# A nanobody against a ribbon-helix-helix antitoxin

A glutamate in a loop between helices stands out at this site, with two of the binder's loops gathered around it. The target is a ribbon-helix-helix domain protein from Bacillota, the antitoxin of a toxin-antitoxin system, possibly represented here by a single domain. The binder is a nanobody. All structures and outcomes below are a model's predictions, plausible but untested by experiment.

Target: MMEAIYTFNGKDITMNVCLQIRAVVNIIQEQLNLSFEDAMLEFYRSETYKTLQQTENALWAESPEFITDMFFAEREGREF

Starting nanobody: QVQLQESGGGLVQAGGSLRLSCAASGTINSKTIFGWYRQAPGKERELVAGILSGGTTLYADSVKSRFTISRDNAKNTVYLQMNSLKPEDTAVYYCAAYVFRGGLHSYWGQGTQVTVSS

Predicted complex (target, then binder):
Amino acid sequence: MMEAIYTFNGKDITMNVCLQIRAVVNIIQEQLNLSFEDAMLEFYRSETYKTLQQTENALWAESPEFITDMFFAEREGREF
Amino acid sequence: QVQLQESGGGLVQAGGSLRLSCAASGTINSKTIFGWYRQAPGKERELVAGILSGGTTLYADSVKSRFTISRDNAKNTVYLQMNSLKPEDTAVYYCAAYVFRGGLHSYWGQGTQVTVSS
């Protein structure tokens, strides 16, 4: 199975992004009491996930807690 | 919206220093990510330095230890201190802001030319 390759300034940061996705999904899973798969689907459909994939914005380098707060702000319709 | 204005560019001899400033105005907050990018003729734009919400900094390998990004929240200004400049640092330097408000919004300055002569 091939996953998308993530780069930043010509460097392969795929592992960094994948580790962030896992960390964020784990927090979502605990907070929403979902299976890992269901939490991943919730995250995957979000604008936060799409933003994380646009690696030039450096969101991938923020803490998992920062990214998770962004996700919940989006989900809840509150200002981030 | 967000408006960004770069200043501080110019012509400098190799080995010299410049300090770029980026004055930001508009709807920014402590969660806004700022970066300095550069683009030389015929090359793609690349990140030079970024400053994250918690103050963590990122640098391109080519400028690490020579350049320093900093942020003054009271003045809404982001700085790039550029030391030990080399001719290969010649480029147009852009300030960018990423604002997360109902999605990603990116804002860019007009750019400031930095020319390093040998």
């Amino acid at each position: 199975m091939m996953e998308a390759i993530y780069t930043f300034n010509g460097k392969d940061i795929t592992m960094n992004v994948c580790l962030q996705i896992r960390a964020v999904v784990n927090i979502i899973q605990e907070q929403l009491n979902l299976s890992f798969e269901d939490a991943m689907l919730e995250f995957y459909r979000s604008e936060t996930y799409k933003t994380l994939q646009q690696t030039e914005n450096a969101l991938w380098a923020e803490s998992p807690e920062f990214i998770t707060d962004m996700f919940f702000a989006e989900r809840e319709g509150r200002e981030f | 919206q967000v408006q960004l204005q770069e200043s501080g560019g110019g012509l400098v001899q190799a080995g010299g220093s410049l300090r770029l400033s980026c004055a930001a105005s508009g709807t920014i907050n402590s969660k806004t990510i700022f970066g300095w990018y550069r683009q030389a003729p015929g090359k793609e734009r690349e990140l030079v330095a970024g400053i994250l919400s918690g103050g963590t900094t990122l640098y391109a390998d080519s400028v690490k230890s020579r350049f320093t990004i900093s942020r003054d929240n009271a003045k809404n200004t982001v700085y790039l201190q550029m030391n030990s400049l080399k001719p290969e640092d010649t480029a147009v330097y852009y300030c960018a802001a990423y604002v997360f408000r109902g999605g990603l919004h990116s804002y860019w300055g007009q750019g400031t030319q930095v020319t390093v002569s040998s």

Numbering is sequential along each chain, with no antibody scheme applied. Each variant is made from the running best and compared with it, and replacements carry forward only where stated.

## The glutamate loop and the neighbouring helices

Q: The binder's L52, in CDR2, rests against target A61 and E62, the loop glutamate. Is it true, as a colleague thinks, that L52T binds more poorly?

A: Yes, far more poorly in the prediction, and the model finds no reliable placement for the variant. Threonine, short and polar, probably cannot cover the surface that leucine does.

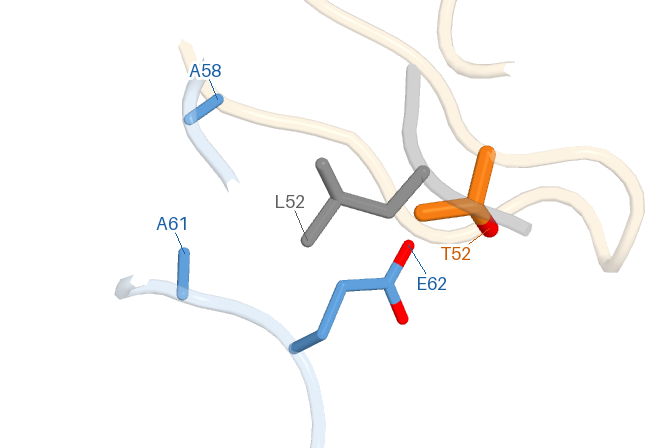
L52T laid onto the earlier design's pose near target A58, A61 and E62, with the old side chain gray, the new one orange and target residues blue. The close-ups each come from a single predicted structure, whose polar contacts are dashed; the text goes by what most predictions agree on, which may be fewer bonds.

Q: The binder's F100, in CDR3, nestles among target T51, L59, M70 and F80. F100I: good idea or bad idea?

A: Bad idea; predicted binding drops sharply, and the complex has no dependable arrangement. Isoleucine keeps the greasy character, so the pocket may need the reach and flat shape of a ring.

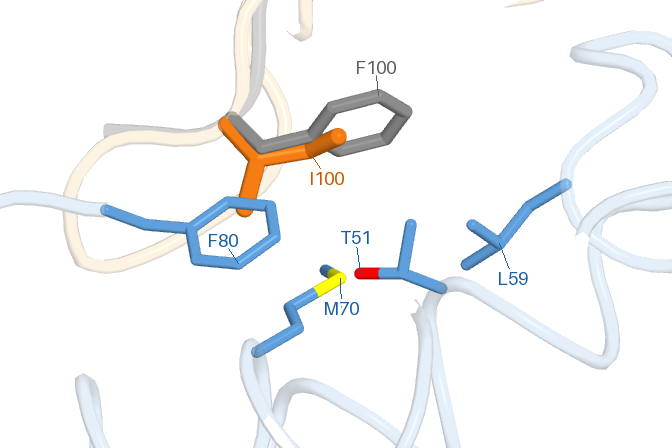
F100I with target T51, L59, M70 and F80.

Q: The binder's Y98, also in CDR3, lies against target N57. Is Y98F a stronger binder?

A: Yes, it is predicted to be much stronger and becomes the running best. F98 still meets N57, and binder framework residues Y37 and W108 settle against target E56, although binder R101 loses its salt bridge to target E79. Dropping the hydroxyl may spare the cost of burying a polar group and let the neighbours close in.

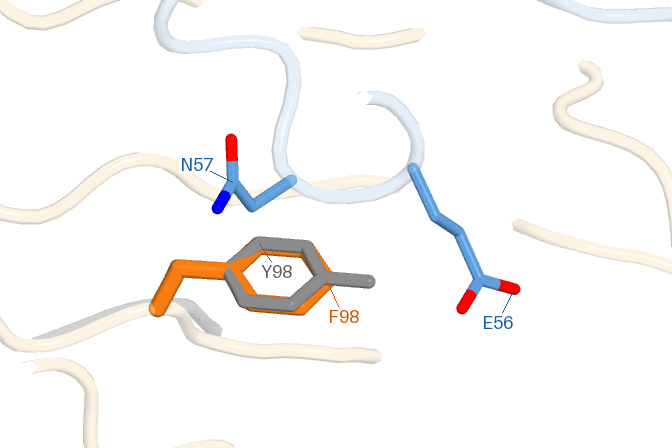
Y98F with target E56 and N57.

Q: Does F100Y, adding a hydroxyl to the ring among target T51, L59, M70 and F80, push affinity up or down?

A: Down, steeply, in the model. Y100 keeps T51 and M70 but loses L59 and F80. This largely nonpolar pocket seems to have no good place for the hydroxyl.

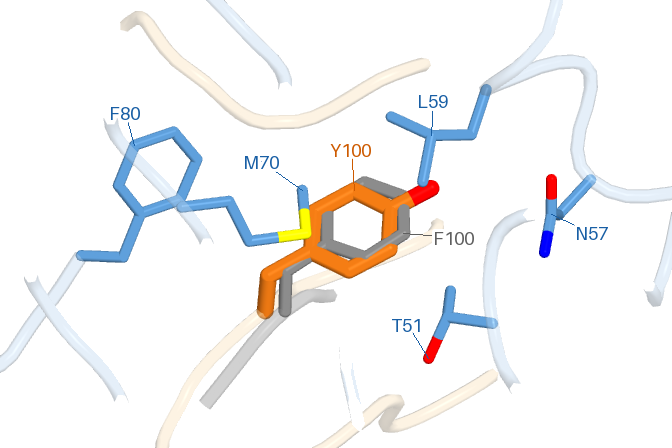
F100Y with target T51, N57, L59, M70 and F80.

Q: The binder's I33, in CDR1, touches target A58 and E62, while its F98 touches target N57. Is I33Q with F98Q harmful or helpful?

A: Very harmful, the prediction suggests. Q33 hydrogen-bonds to E62 and Q98 to the backbone of N57, but binder Y37 and R45 lose their hold on target E56. The new bonds may not repay the lost nonpolar surface, though neither replacement can be blamed individually.

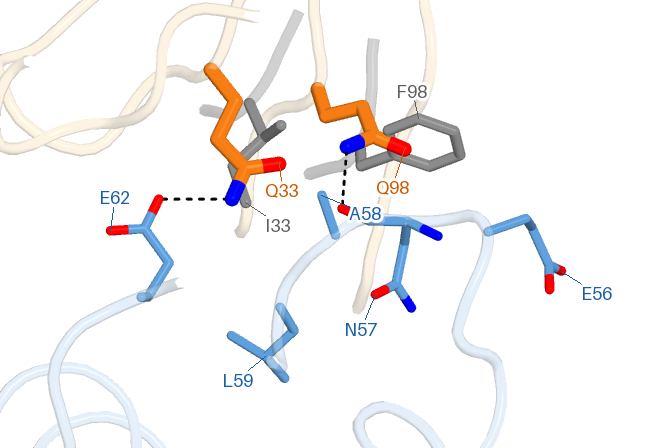
I33Q and F98Q with target E56, N57, A58, L59 and E62.

Q: In the model, does F100S, removing the ring from between target T51, L59, M70 and F80, tighten or loosen the complex?

A: It loosens the modelled complex greatly. S100 touches only M70 and F80, and binder I33 and W108 slip off target A58 and E56, respectively. Serine presumably leaves much of the pocket empty.

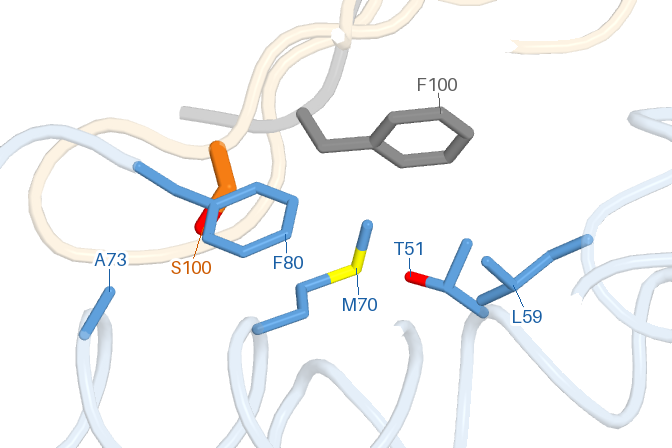
F100S with target T51, L59, M70, A73 and F80.

Q: The binder's S53, in CDR2, hydrogen-bonds to target E62 through both backbone and side chain, and touches target F66. Its L104, in CDR3, leans on target T51 and N57. Is a colleague right to expect poorer binding from S53N with L104D?

A: Yes, predicted binding is far poorer, with no trustworthy docking position. Asparagine could upset the bonding to E62, or aspartate could be unwelcome on this acidic surface; the pair leaves the cause open.

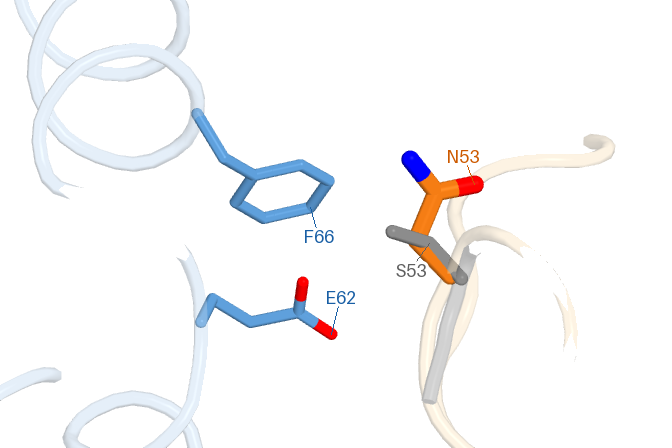
S53N with target E62 and F66.

Q: L52V shortens the binder side chain that covers target A61 and E62. Good idea or bad?

A: Bad; computed affinity falls a long way. V52 keeps E62 but loses A61, while binder L104 leaves target T51 and binder W108 leaves target E56. Since valine fails to rescue what threonine loses, length and shape probably matter beyond polarity.

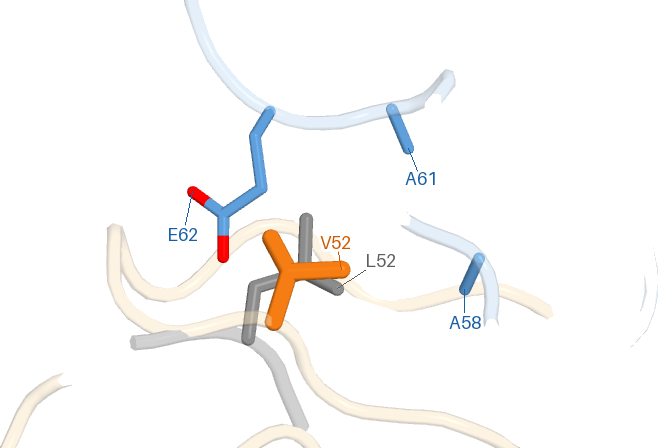
L52V with target A58, A61 and E62.

Q: S53Y enlarges the binder serine that meets target E62 and F66, and F100L replaces the ring in the pocket around target M70. Is this variant a stronger binder?

A: No, it is predicted to be much weaker, and the nanobody sits differently. Y53 keeps F66 and the backbone bond to E62 but lacks the side-chain bond, while L100 reaches only M70. Either loss could contribute.

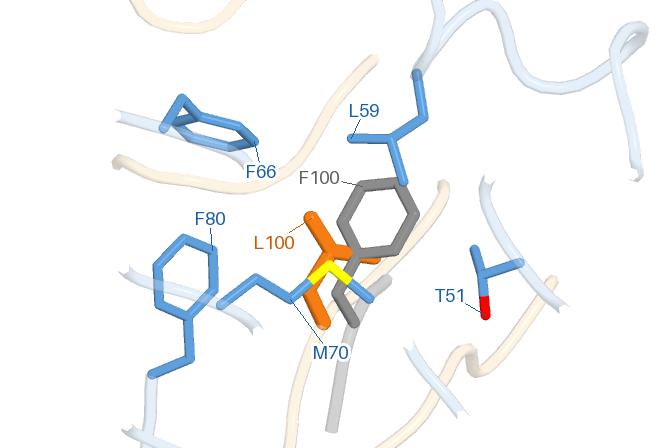
F100L with target T51, L59, F66, M70 and F80.

## The CDR2 edge and the CDR1 face

Q: The binder's G54 and T56, in CDR2, have no lasting contact with the target. Does G54R with T56R push affinity up or down?

A: Up, by the model's estimate, and both replacements join the running best. R56 forms a salt bridge with target E62 and a hydrogen bond to the backbone of target A61, which binder L58 stops touching. R54 finds no regular partner. The contacts point toward R56, but R54 could also help by adding positive charge near an acidic target.

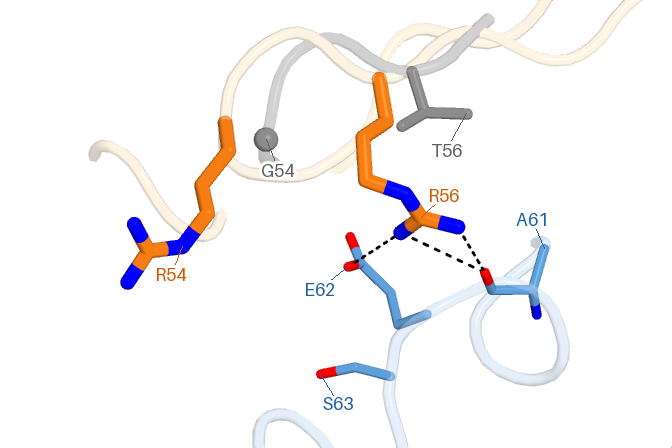
T56R and G54R with target A61, E62 and S63.

Q: The binder's K31, in CDR1, lies along target F66 and F80 and forms a salt bridge with target D69. Is K31R harmful or helpful?

A: Neither, apparently: predicted binding is about the same, so the running best keeps K31. Arginine makes the same contacts, probably because it too offers a long stem for the rings and a positive tip for the aspartate.

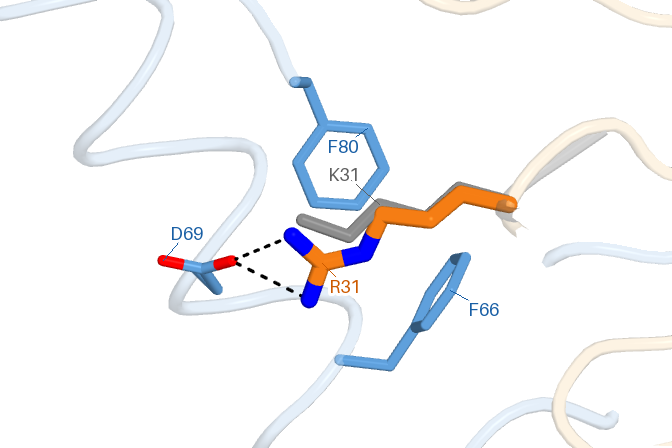
K31R with target F66, D69 and F80.

Q: The binder's I33 contacts target A58 and E62. Does I33P tighten or loosen the modelled complex?

A: It loosens it severely in the prediction. The nanobody shifts, P33 only grazes E62, and binder K31 loses target F66, D69 and F80. Proline restricts the backbone and lacks an amide hydrogen, so it may distort CDR1.

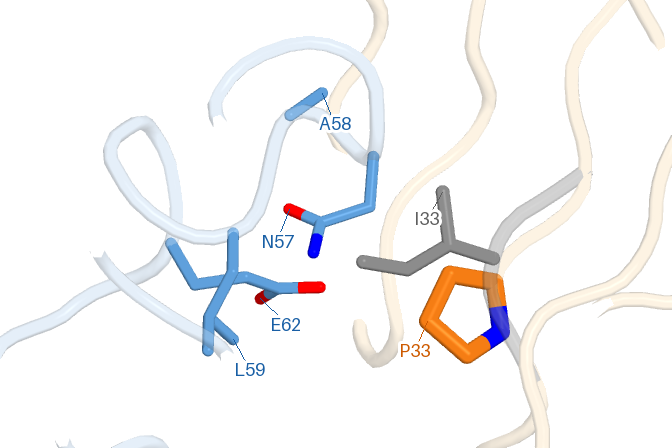
I33P with target N57, A58, L59 and E62.

## Aromatic and nonpolar contacts across the site

Q: F98W enlarges the binder ring beside target N57. Does it bind more poorly, as a colleague suspects?

A: Yes, the model expects weaker binding. W98 touches target E56 as well as N57, but binder W108 loses E56. The larger ring may simply crowd out its neighbour.

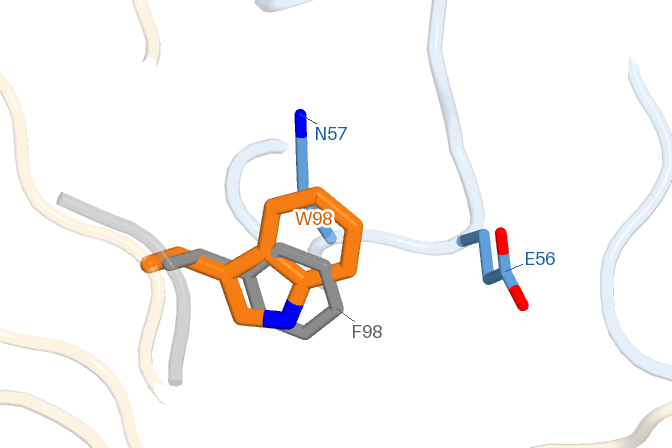
F98W with target E56 and N57.

Q: The binder's L52 covers target A61 and E62, and its F100 sits among target T51, L59, M70 and F80. L52P with F100W: good idea or bad?

A: Bad; predicted binding plunges, and no convincing complex emerges. Proline may bend CDR2 and tryptophan may overfill the pocket, but their effects cannot be separated.

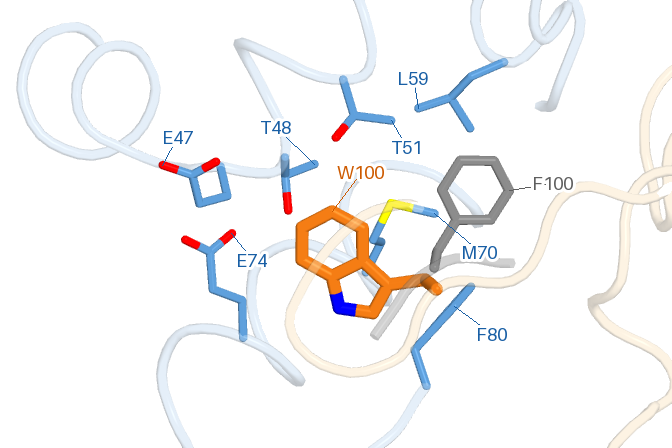
F100W with target E47, T48, T51, L59, M70, E74 and F80.

Q: K31L replaces the binder lysine that meets target F66, F80 and D69. Is it a stronger binder?

A: No, a far weaker one in the model. L31 retains both rings but cannot form the salt bridge. Binder I33 also loses target E62, and binder F100 trades target T51 and L59 for E74. Given that arginine is tolerated, the positive charge looks important.

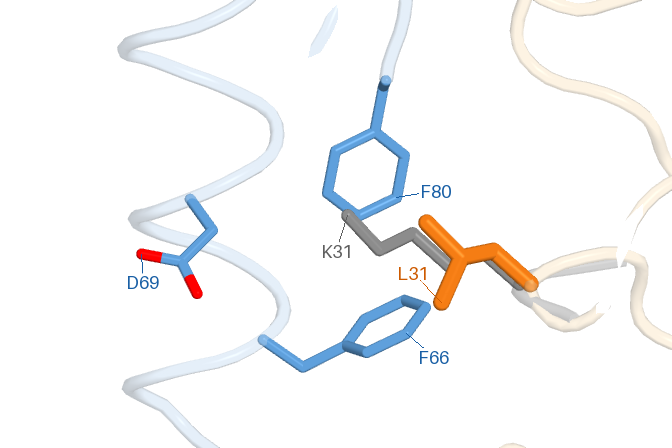
K31L with target F66, D69 and F80.

Q: The binder's L58, in CDR2, touches target F8, and its F100 occupies the pocket around target M70. Does L58Y with F100Y send affinity up or down?

A: Far down, as computed, with the nanobody's position left uncertain. F100Y alone is already damaging in the earlier design, so this says little about L58Y.

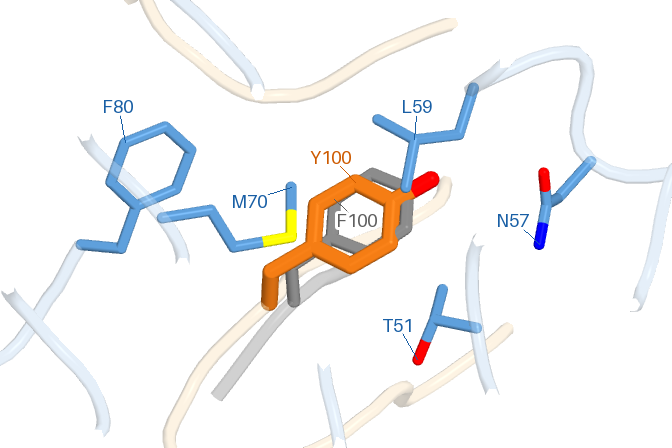
F100Y with target T51, N57, L59, M70 and F80.

Q: The binder's L52 still covers target A61 and E62. With the CDR2 arginines now present, is L52V harmful or helpful?

A: Strongly harmful again, according to the prediction. V52 touches E62 without reaching A61, and the arginines apparently cannot compensate for the shorter side chain.

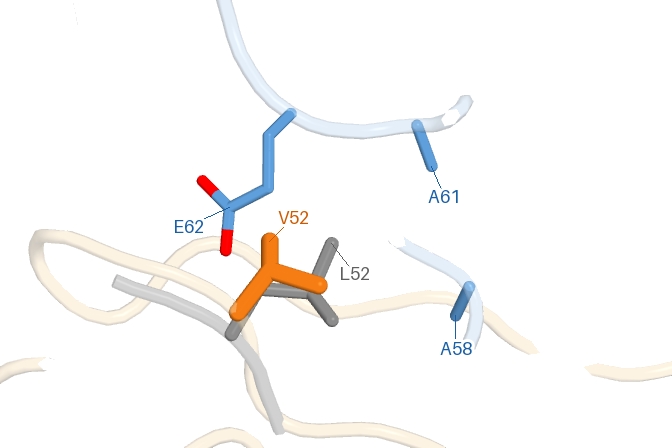
L52V with target A58, A61 and E62.

Q: The binder's L58 rests on target F8, and its G102, in CDR3, just brushes target E47. Does L58V with G102R tighten or loosen the complex?

A: It loosens the modelled complex. V58 loses F8 and only skims target A61, while R102 finds no stable partner. The lost contact or the loss of glycine's flexibility could be responsible.

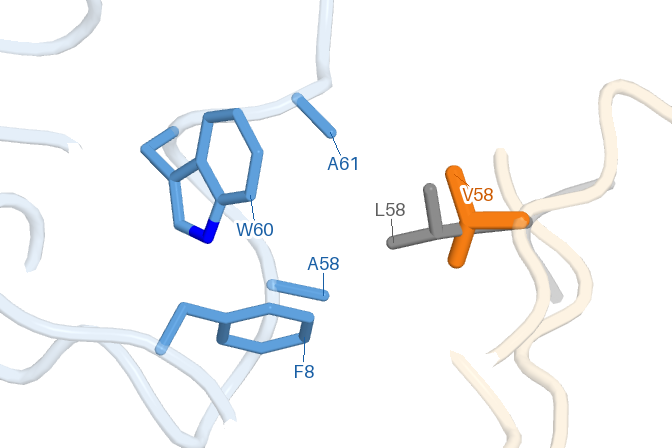
L58V with target F8, A58, W60 and A61.

## CDR1 at the centre of the site

Q: The binder's I33 sits against target A58 and E62. Is it true, as a colleague thinks, that I33R binds more poorly?

A: No, it is predicted to bind more strongly and becomes the running best. R33 hydrogen-bonds to the backbone and side chain of target N57 and lies along target L59, E62 and F66. Binder F100 exchanges target T51 and L59 for E47, T48 and E74, and binder K31 loses target F66. Arginine's reach and hydrogen-bonding tip probably explain the gain; it forms no salt bridge here.

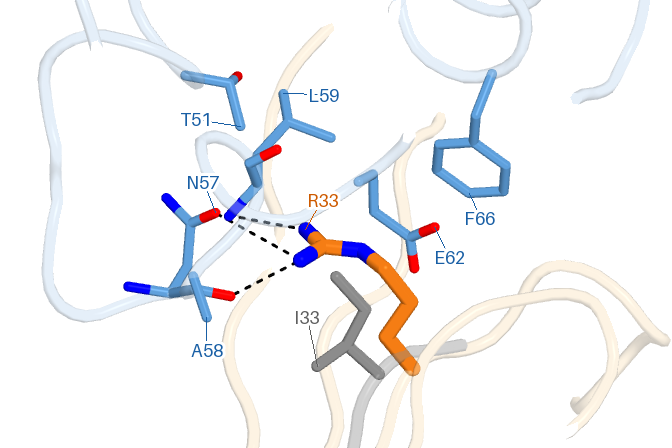
I33R with target T51, N57, A58, L59, E62 and F66.

## The whole interface

The best design overall carries Y98F, G54R, T56R and I33R. It has a confidently modelled interface and is predicted to bind far better than the starting nanobody.

Final nanobody: QVQLQESGGGLVQAGGSLRLSCAASGTINSKTRFGWYRQAPGKERELVAGILSRGRTLYADSVKSRFTISRDNAKNTVYLQMNSLKPEDTAVYYCAAFVFRGGLHSYWGQGTQVTVSS

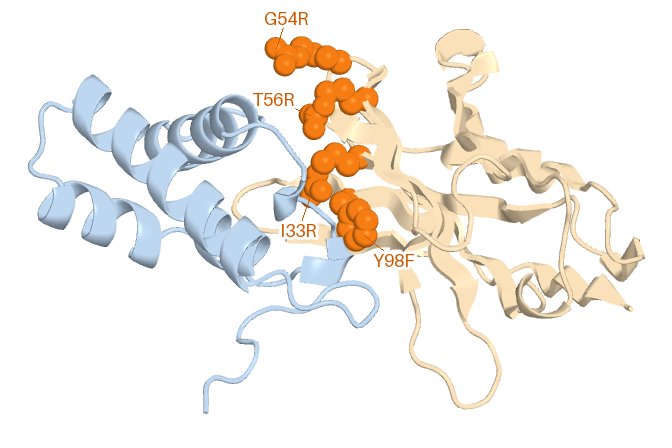
The final complex, with the target pale blue, the binder pale orange and side chains that differ from the start shown as orange spheres.

The predictions favor a closely fitted nonpolar core. They prefer phenylalanine at binder position 100, against target M70 and F80, and again at 98, against target N57. Around target A61 and E62, they favor leucine at binder position 52 and support keeping serine at 53, though the serine is changed only in pairs.

Positive side chains are favored where they reach a partner: lysine or arginine at binder position 31 for target D69, arginine at 33 for target N57, and arginine at 56, introduced together with R54, for target E62. The binder's framework also contributes in the model, with Y37, R45 and W108 around target E56, L47 at target F8 and N9, and D61 paired with target K11, although these positions are never varied.

The predictions argue against shortening binder L52, replacing F100, enlarging the ring at 98, removing the charge at 31 or placing proline at 33. They favor new polar contacts that come with the nonpolar fit preserved.